Target, a pentapeptide repeat-containing protein from Caulobacteraceae: MSGNAAPSAARRRIDQQELDAICARHDRLWQAKPGGARAVFAWLDLSGLSLVGRNLADADFAAANLIGADLSGAKLDNATFFGADMQDVLLVEAKQRNDT

Starting nanobody: QVQLVESGGGLVQAGGSLRLSCAASGSISSLSSLGWYRQAPGKQREVVATSHSNGYTYYADSVKGRFTISRDNDKNTVDLQMNNLKPEDTADYYCRARERLSTGRWELYWGQGTQVTVSS

The site is mostly target loops, with acidic Asp70 and Asp88 near hydrophobic Ile67 and Leu90, plus Val52 and the helical Gln16. Numbering runs sequentially along each chain, and all mutations are in the nanobody. Nothing here was assayed: structures and effects on binding are model predictions.

Round 1 puts serine in place of Thr50, tryptophan in place of Tyr56, and phenylalanine in place of Tyr58 and Leu108. Predicted affinity is far lower. The CDR2 tyrosines originally cover the target's Gln16, Val52 and Gly53, but the variant has no reliable pose to show what goes wrong.

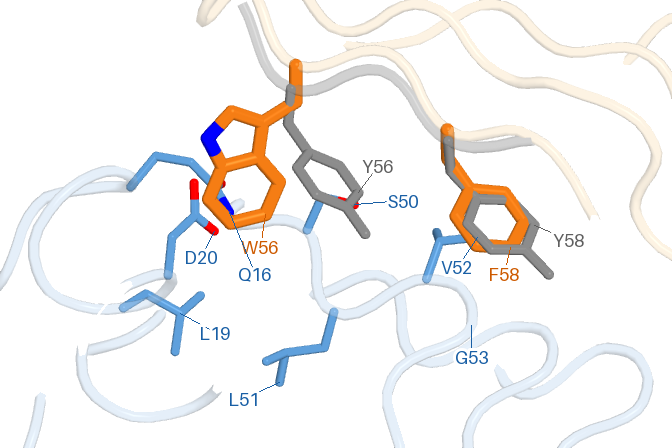
Trp56 and Phe58 overlaid on the earlier pose near target Gln16 and Val52, with old side chains gray, new ones orange and target residues blue. Throughout, dashed lines are the polar contacts of just the one model drawn; the description keeps to bonds found in a majority of the models.

Round 2 tries serine in place of Thr50, arginine in place of His52, threonine in place of Arg96 and glutamine in place of Arg98. It is expected to be a much weaker binder. Its placement is uncertain, but neutral threonine cannot keep CDR3's salt bridge from Arg96 to target Asp70.

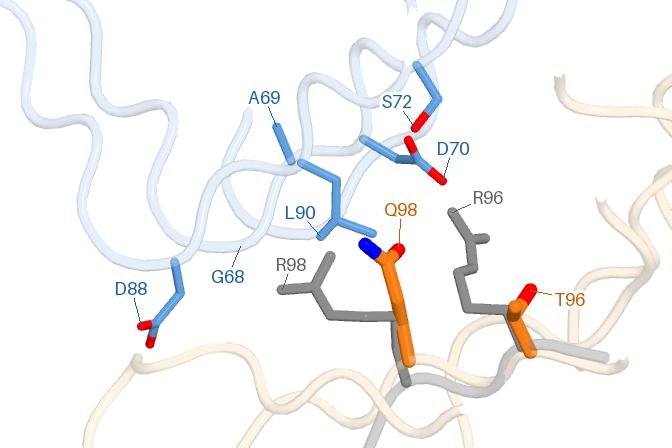
Thr96 and Gln98 overlaid on the earlier pose near target Asp70 and Asp88.

With arginine in place of His52 and Leu108, phenylalanine in place of Tyr56 and isoleucine in place of Arg105, round 3 is predicted to bind far more weakly. No dependable complex emerges. CDR2's His52 normally hydrogen-bonds to the backbone of target Gly48, and a longer arginine may overshoot it.

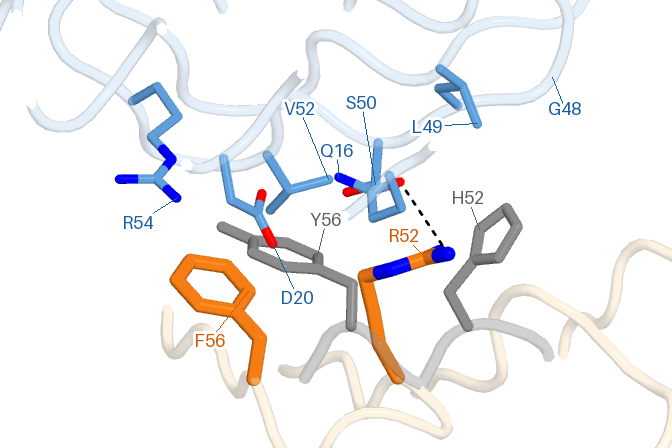
Arg52 and Phe56 near target Gly48 and Ser50.

Round 4 has serine in place of Asn54, leucine in place of Tyr58, tyrosine in place of Arg105 and isoleucine in place of Leu108. The set is predicted to be very harmful. The pose is unresolved, though tyrosine lacks the charge that pairs CDR3's Arg105 with target Asp88.

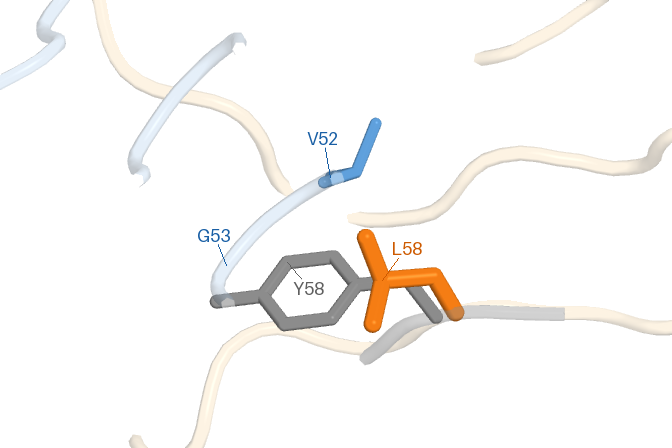
Leu58 overlaid on the earlier pose beside target Val52 and Gly53.

Round 5 brings threonine in place of Ser33, methionine in place of Tyr56, leucine in place of Arg105 and phenylalanine in place of Trp106. Predicted affinity drops steeply, with no settled pose. Phenylalanine offers a smaller surface than CDR3's Trp106, which lies across target Gly48, Ile67, Gly68 and Asp88.

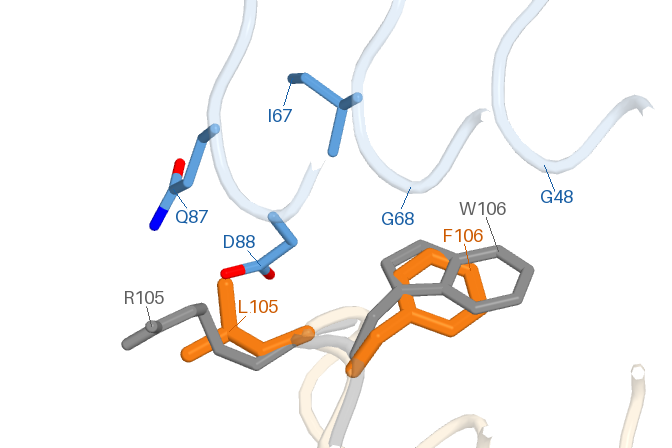
Leu105 and Phe106 overlaid on the earlier pose near target Ile67 and Asp88.

Arginine in place of Ser33, aspartate in place of Asn54, tyrosine in place of Arg105 and proline in place of Leu108 give round 6 a far lower predicted affinity. The geometry is unclear. Besides losing the charge at 105, CDR3 may be distorted by proline where leucine met target Leu90.

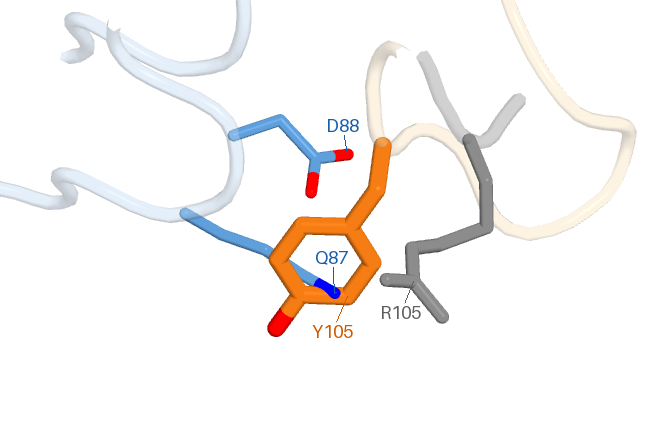
Tyr105 overlaid on the earlier pose beside target Gln87 and Asp88.

Round 7 uses proline in place of Thr50, aspartate in place of Tyr58, lysine in place of Arg98 and threonine in place of Arg105. It is predicted to bind much more weakly. Although it cannot be placed reliably, aspartate seems a poor substitute for a ring resting on hydrophobic target Val52.

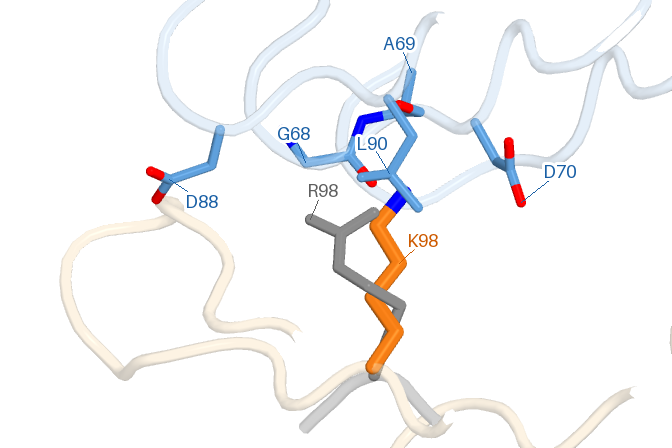
Lys98 overlaid on the earlier pose near target Gly68 and Asp88.

Round 8 puts arginine in place of Ser53, tyrosine in place of Arg98 and Trp106, and glutamate in place of Leu108. It is expected to be a weaker binder, and its pose is doubtful. Glutamate could be unwelcome against target Leu90, in an already acidic patch.

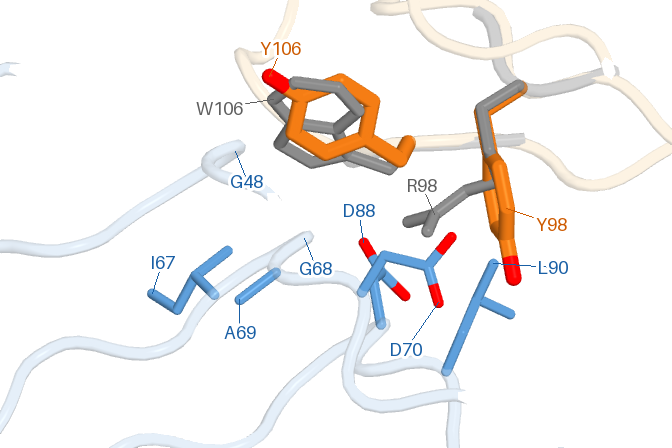
Tyr98 and Tyr106 overlaid on the earlier pose near target Gly68 and Asp88.

In round 9, asparagine in place of Ser32, methionine in place of Leu34, isoleucine in place of Thr57 and phenylalanine in place of Arg98 are together predicted to be very harmful. Of the original residues, only Arg98 steadily touches the target, hydrogen-bonding to the backbone at Gly68 and Asp88. Without a trustworthy pose, the cause stays open.

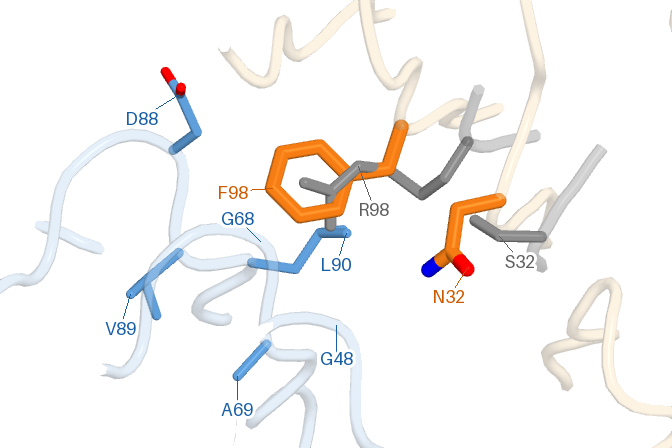
Asn32 and Phe98 with target Gly48, Gly68 and Asp88.

Round 10 combines isoleucine in place of Ser32, arginine in place of Ser53, and tyrosine in place of Arg98 and Trp106. Predicted affinity is about unchanged. Both tyrosines reproduce their predecessors' contacts, CDR1's Ile32 grazes target Gly48, Arg53 finds no steady partner, and Arg96 slips off target Leu90. The difference from round 8 lies in keeping Leu108, adding Ile32, or both. The starting nanobody remains the current lead.

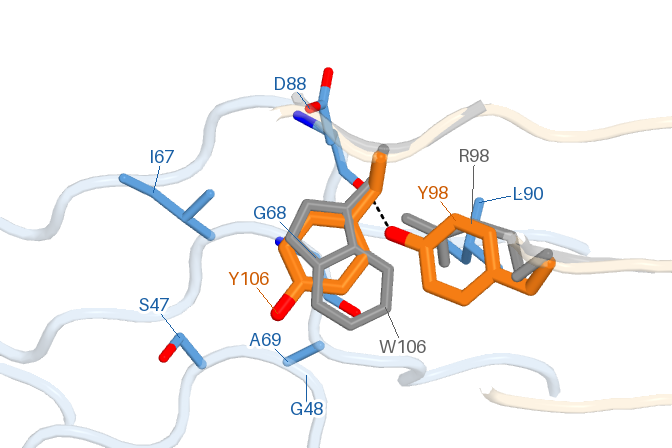
Tyr98 and Tyr106 near target Ile67, Gly68 and Asp88.

Round 11 has proline in place of Ser53, aspartate in place of Asn54, isoleucine in place of Arg98 and lysine in place of Arg105. It is expected to be a far weaker binder, with no clear placement. Lysine preserves the charge facing target Asp88, but proline may reshape CDR2.

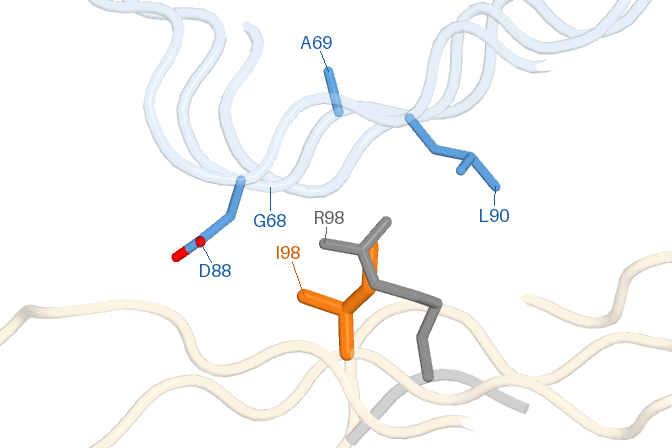
Ile98 near target Gly68, Asp88 and Leu90.

Round 12 tries aspartate in place of Ser33, glutamine in place of Tyr56, valine in place of Tyr58 and serine in place of Arg105. Predicted affinity is much lower. The pose is uncertain, but CDR1's Ser33 brushes target Asp70, so an acid there could be repelled.

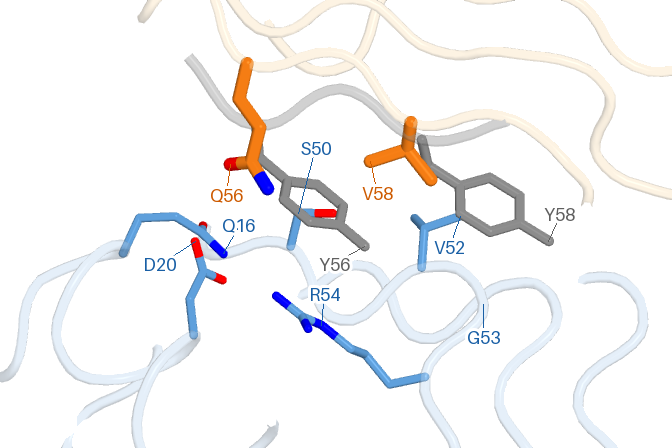
Gln56 and Val58 overlaid on the earlier pose near target Gln16 and Val52.

With glutamine in place of Tyr56, tryptophan in place of Tyr58, threonine in place of Arg105 and lysine in place of Trp106, round 13 is predicted to bind far more weakly. No convincing complex forms. CDR3 gives up both the arginine and the ring that meet target Asp88, a plausible cost.

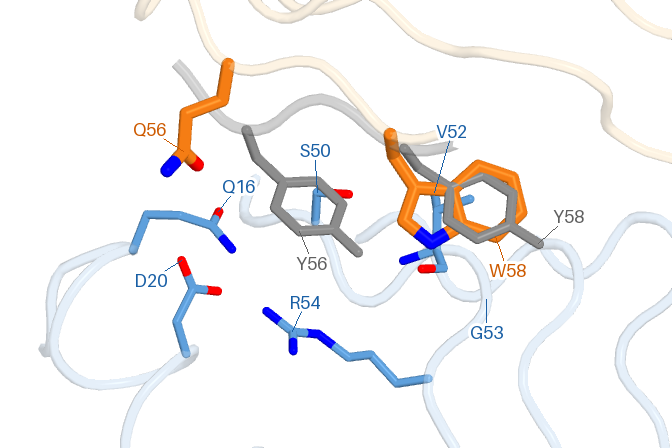
Gln56 and Trp58 overlaid on the earlier pose near target Gln16 and Val52.

Round 14 places asparagine in place of Ser33, lysine in place of Asn54, glycine in place of Arg105 and phenylalanine in place of Leu108. This is predicted to be very harmful. The new contacts are unknown, but glycine has no side chain for target Gln87 or Asp88 and may loosen CDR3.

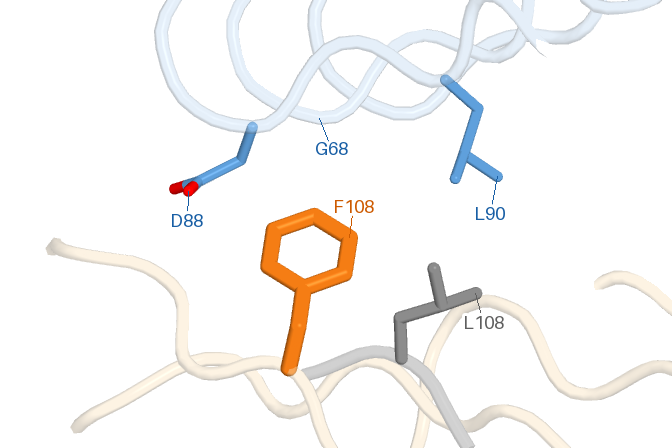
Phe108 near target Asp88 and Leu90.

Leucine in place of Ser33, aspartate in place of Thr50, asparagine in place of His52 and alanine in place of Trp106 make round 15 a much weaker predicted binder. Its orientation is unresolved, though alanine would presumably leave target Ile67 and Gly68 uncovered.

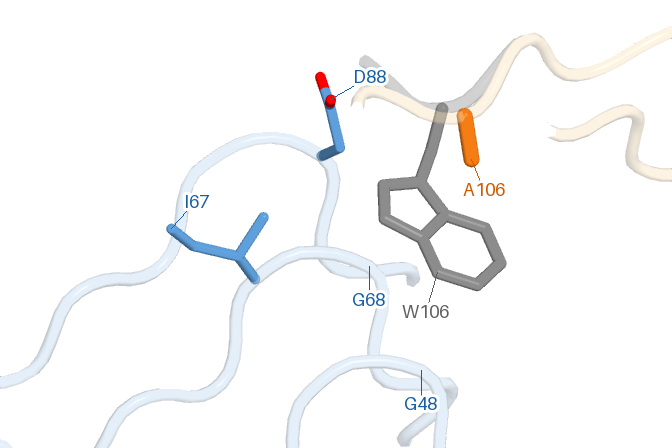
Ala106 overlaid on the earlier pose near target Ile67 and Gly68.

Round 16 has isoleucine in place of Ser32, serine in place of Asn54, tyrosine in place of Trp106 and asparagine in place of Leu108. It is predicted to bind far more tightly and becomes the current lead. Ile32 now packs against target Gly48. Ser54 loses the hydrogen bond to target Gln16 but still touches it, Tyr106 keeps tryptophan's contacts, and Asn108 stays on target Leu90. His52 also reaches target Leu49, and framework Trp110 meets target Val92. The smaller side chains may let the nanobody seat better, though no single mutation can take the credit.

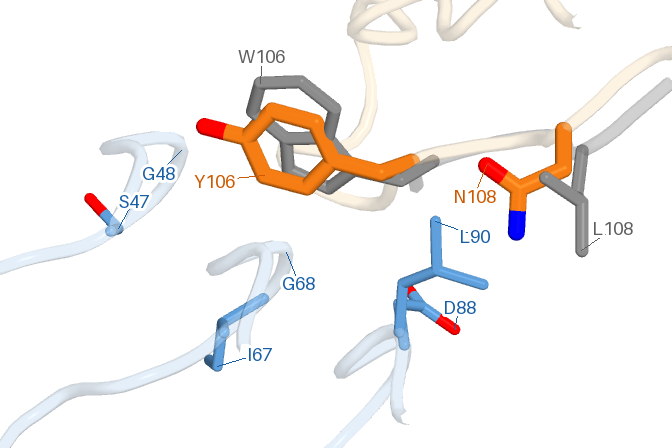
Tyr106 and Asn108 near target Ile67, Asp88 and Leu90.

On that lead, round 17 puts valine in place of Tyr56, phenylalanine in place of Tyr58, and serine in place of Arg98 and Thr103. Predicted affinity is higher, and all four carry forward. Val56 keeps target Gln16 but gives up Asp20, while Phe58 covers target Val52 and Gly53 without needing a hydroxyl. Ser98 drops arginine's backbone hydrogen bonds, position 103 still has no steady contact, and Ile32 leaves target Gly48. Meanwhile, framework Tyr37 gains a hydrogen bond to target Asp70 and packs against target Leu90, perhaps offsetting those losses.

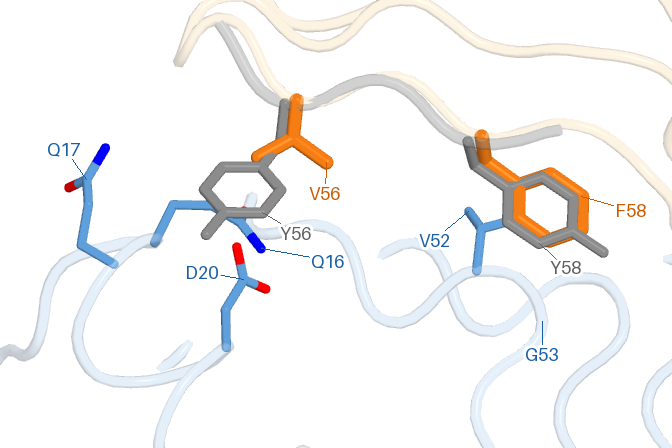
Val56 and Phe58 near target Gln16, Val52 and Gly53.

Round 18 tries tyrosine in place of Val56, isoleucine in place of Phe58, lysine in place of Arg105 and arginine in place of Tyr106. It is predicted to bind far more weakly than the current lead, and no firm pose results. Losing the rings over target Val52 and Ile67 may contribute, as may lysine's narrower hydrogen-bonding options at target Asp88.

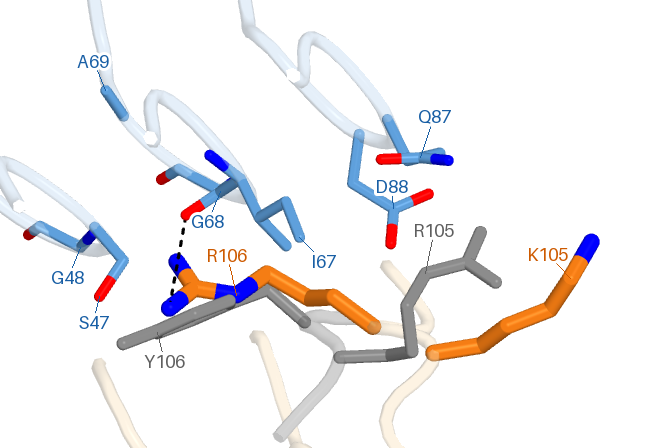
Lys105 and Arg106 near target Ile67, Gln87 and Asp88.

The best design is round 17's, with a confidently modelled interface and far higher predicted affinity than the start: QVQLVESGGGLVQAGGSLRLSCAASGSISSLISLGWYRQAPGKQREVVATSHSSGVTFYADSVKGRFTISRDNDKNTVDLQMNNLKPEDTADYYCRASERLSSGRYENYWGQGTQVTVSS

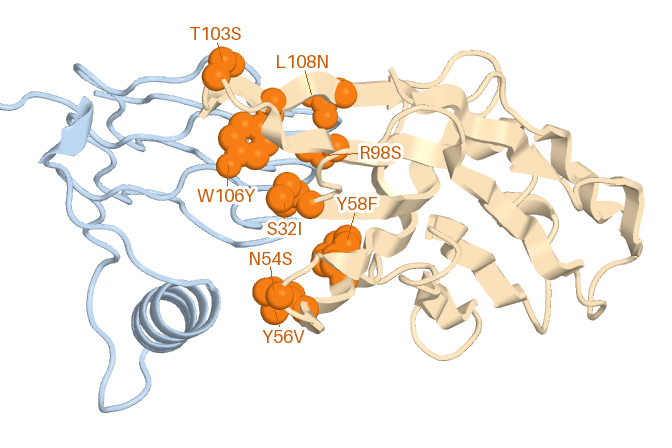
The final complex, with the target pale blue, the nanobody pale orange and side chains changed from the start as orange spheres.

The predictions favor arginines at nanobody positions 96 and 105, paired with target Asp70 and Asp88, and histidine at 52 for the backbone of target Gly48. They favor tyrosine at 106 over target Ile67 and Gly68, and phenylalanine or tyrosine at 58 over target Val52. Small side chains suffice at 54 and 56 beside target Gln16, and Arg98 is dispensable in the right company. The framework contributes too, with Tyr37, Arg45, Val47 and Trp110 covering target Val52, Leu90 and Val92 between them.

Avoid replacing the nanobody's His52 or Arg105, removing the ring at 58 or 106, or adding acids near the target's aspartates. Every such variant has lower predicted affinity, though each carries other mutations, so these cautions remain inferences.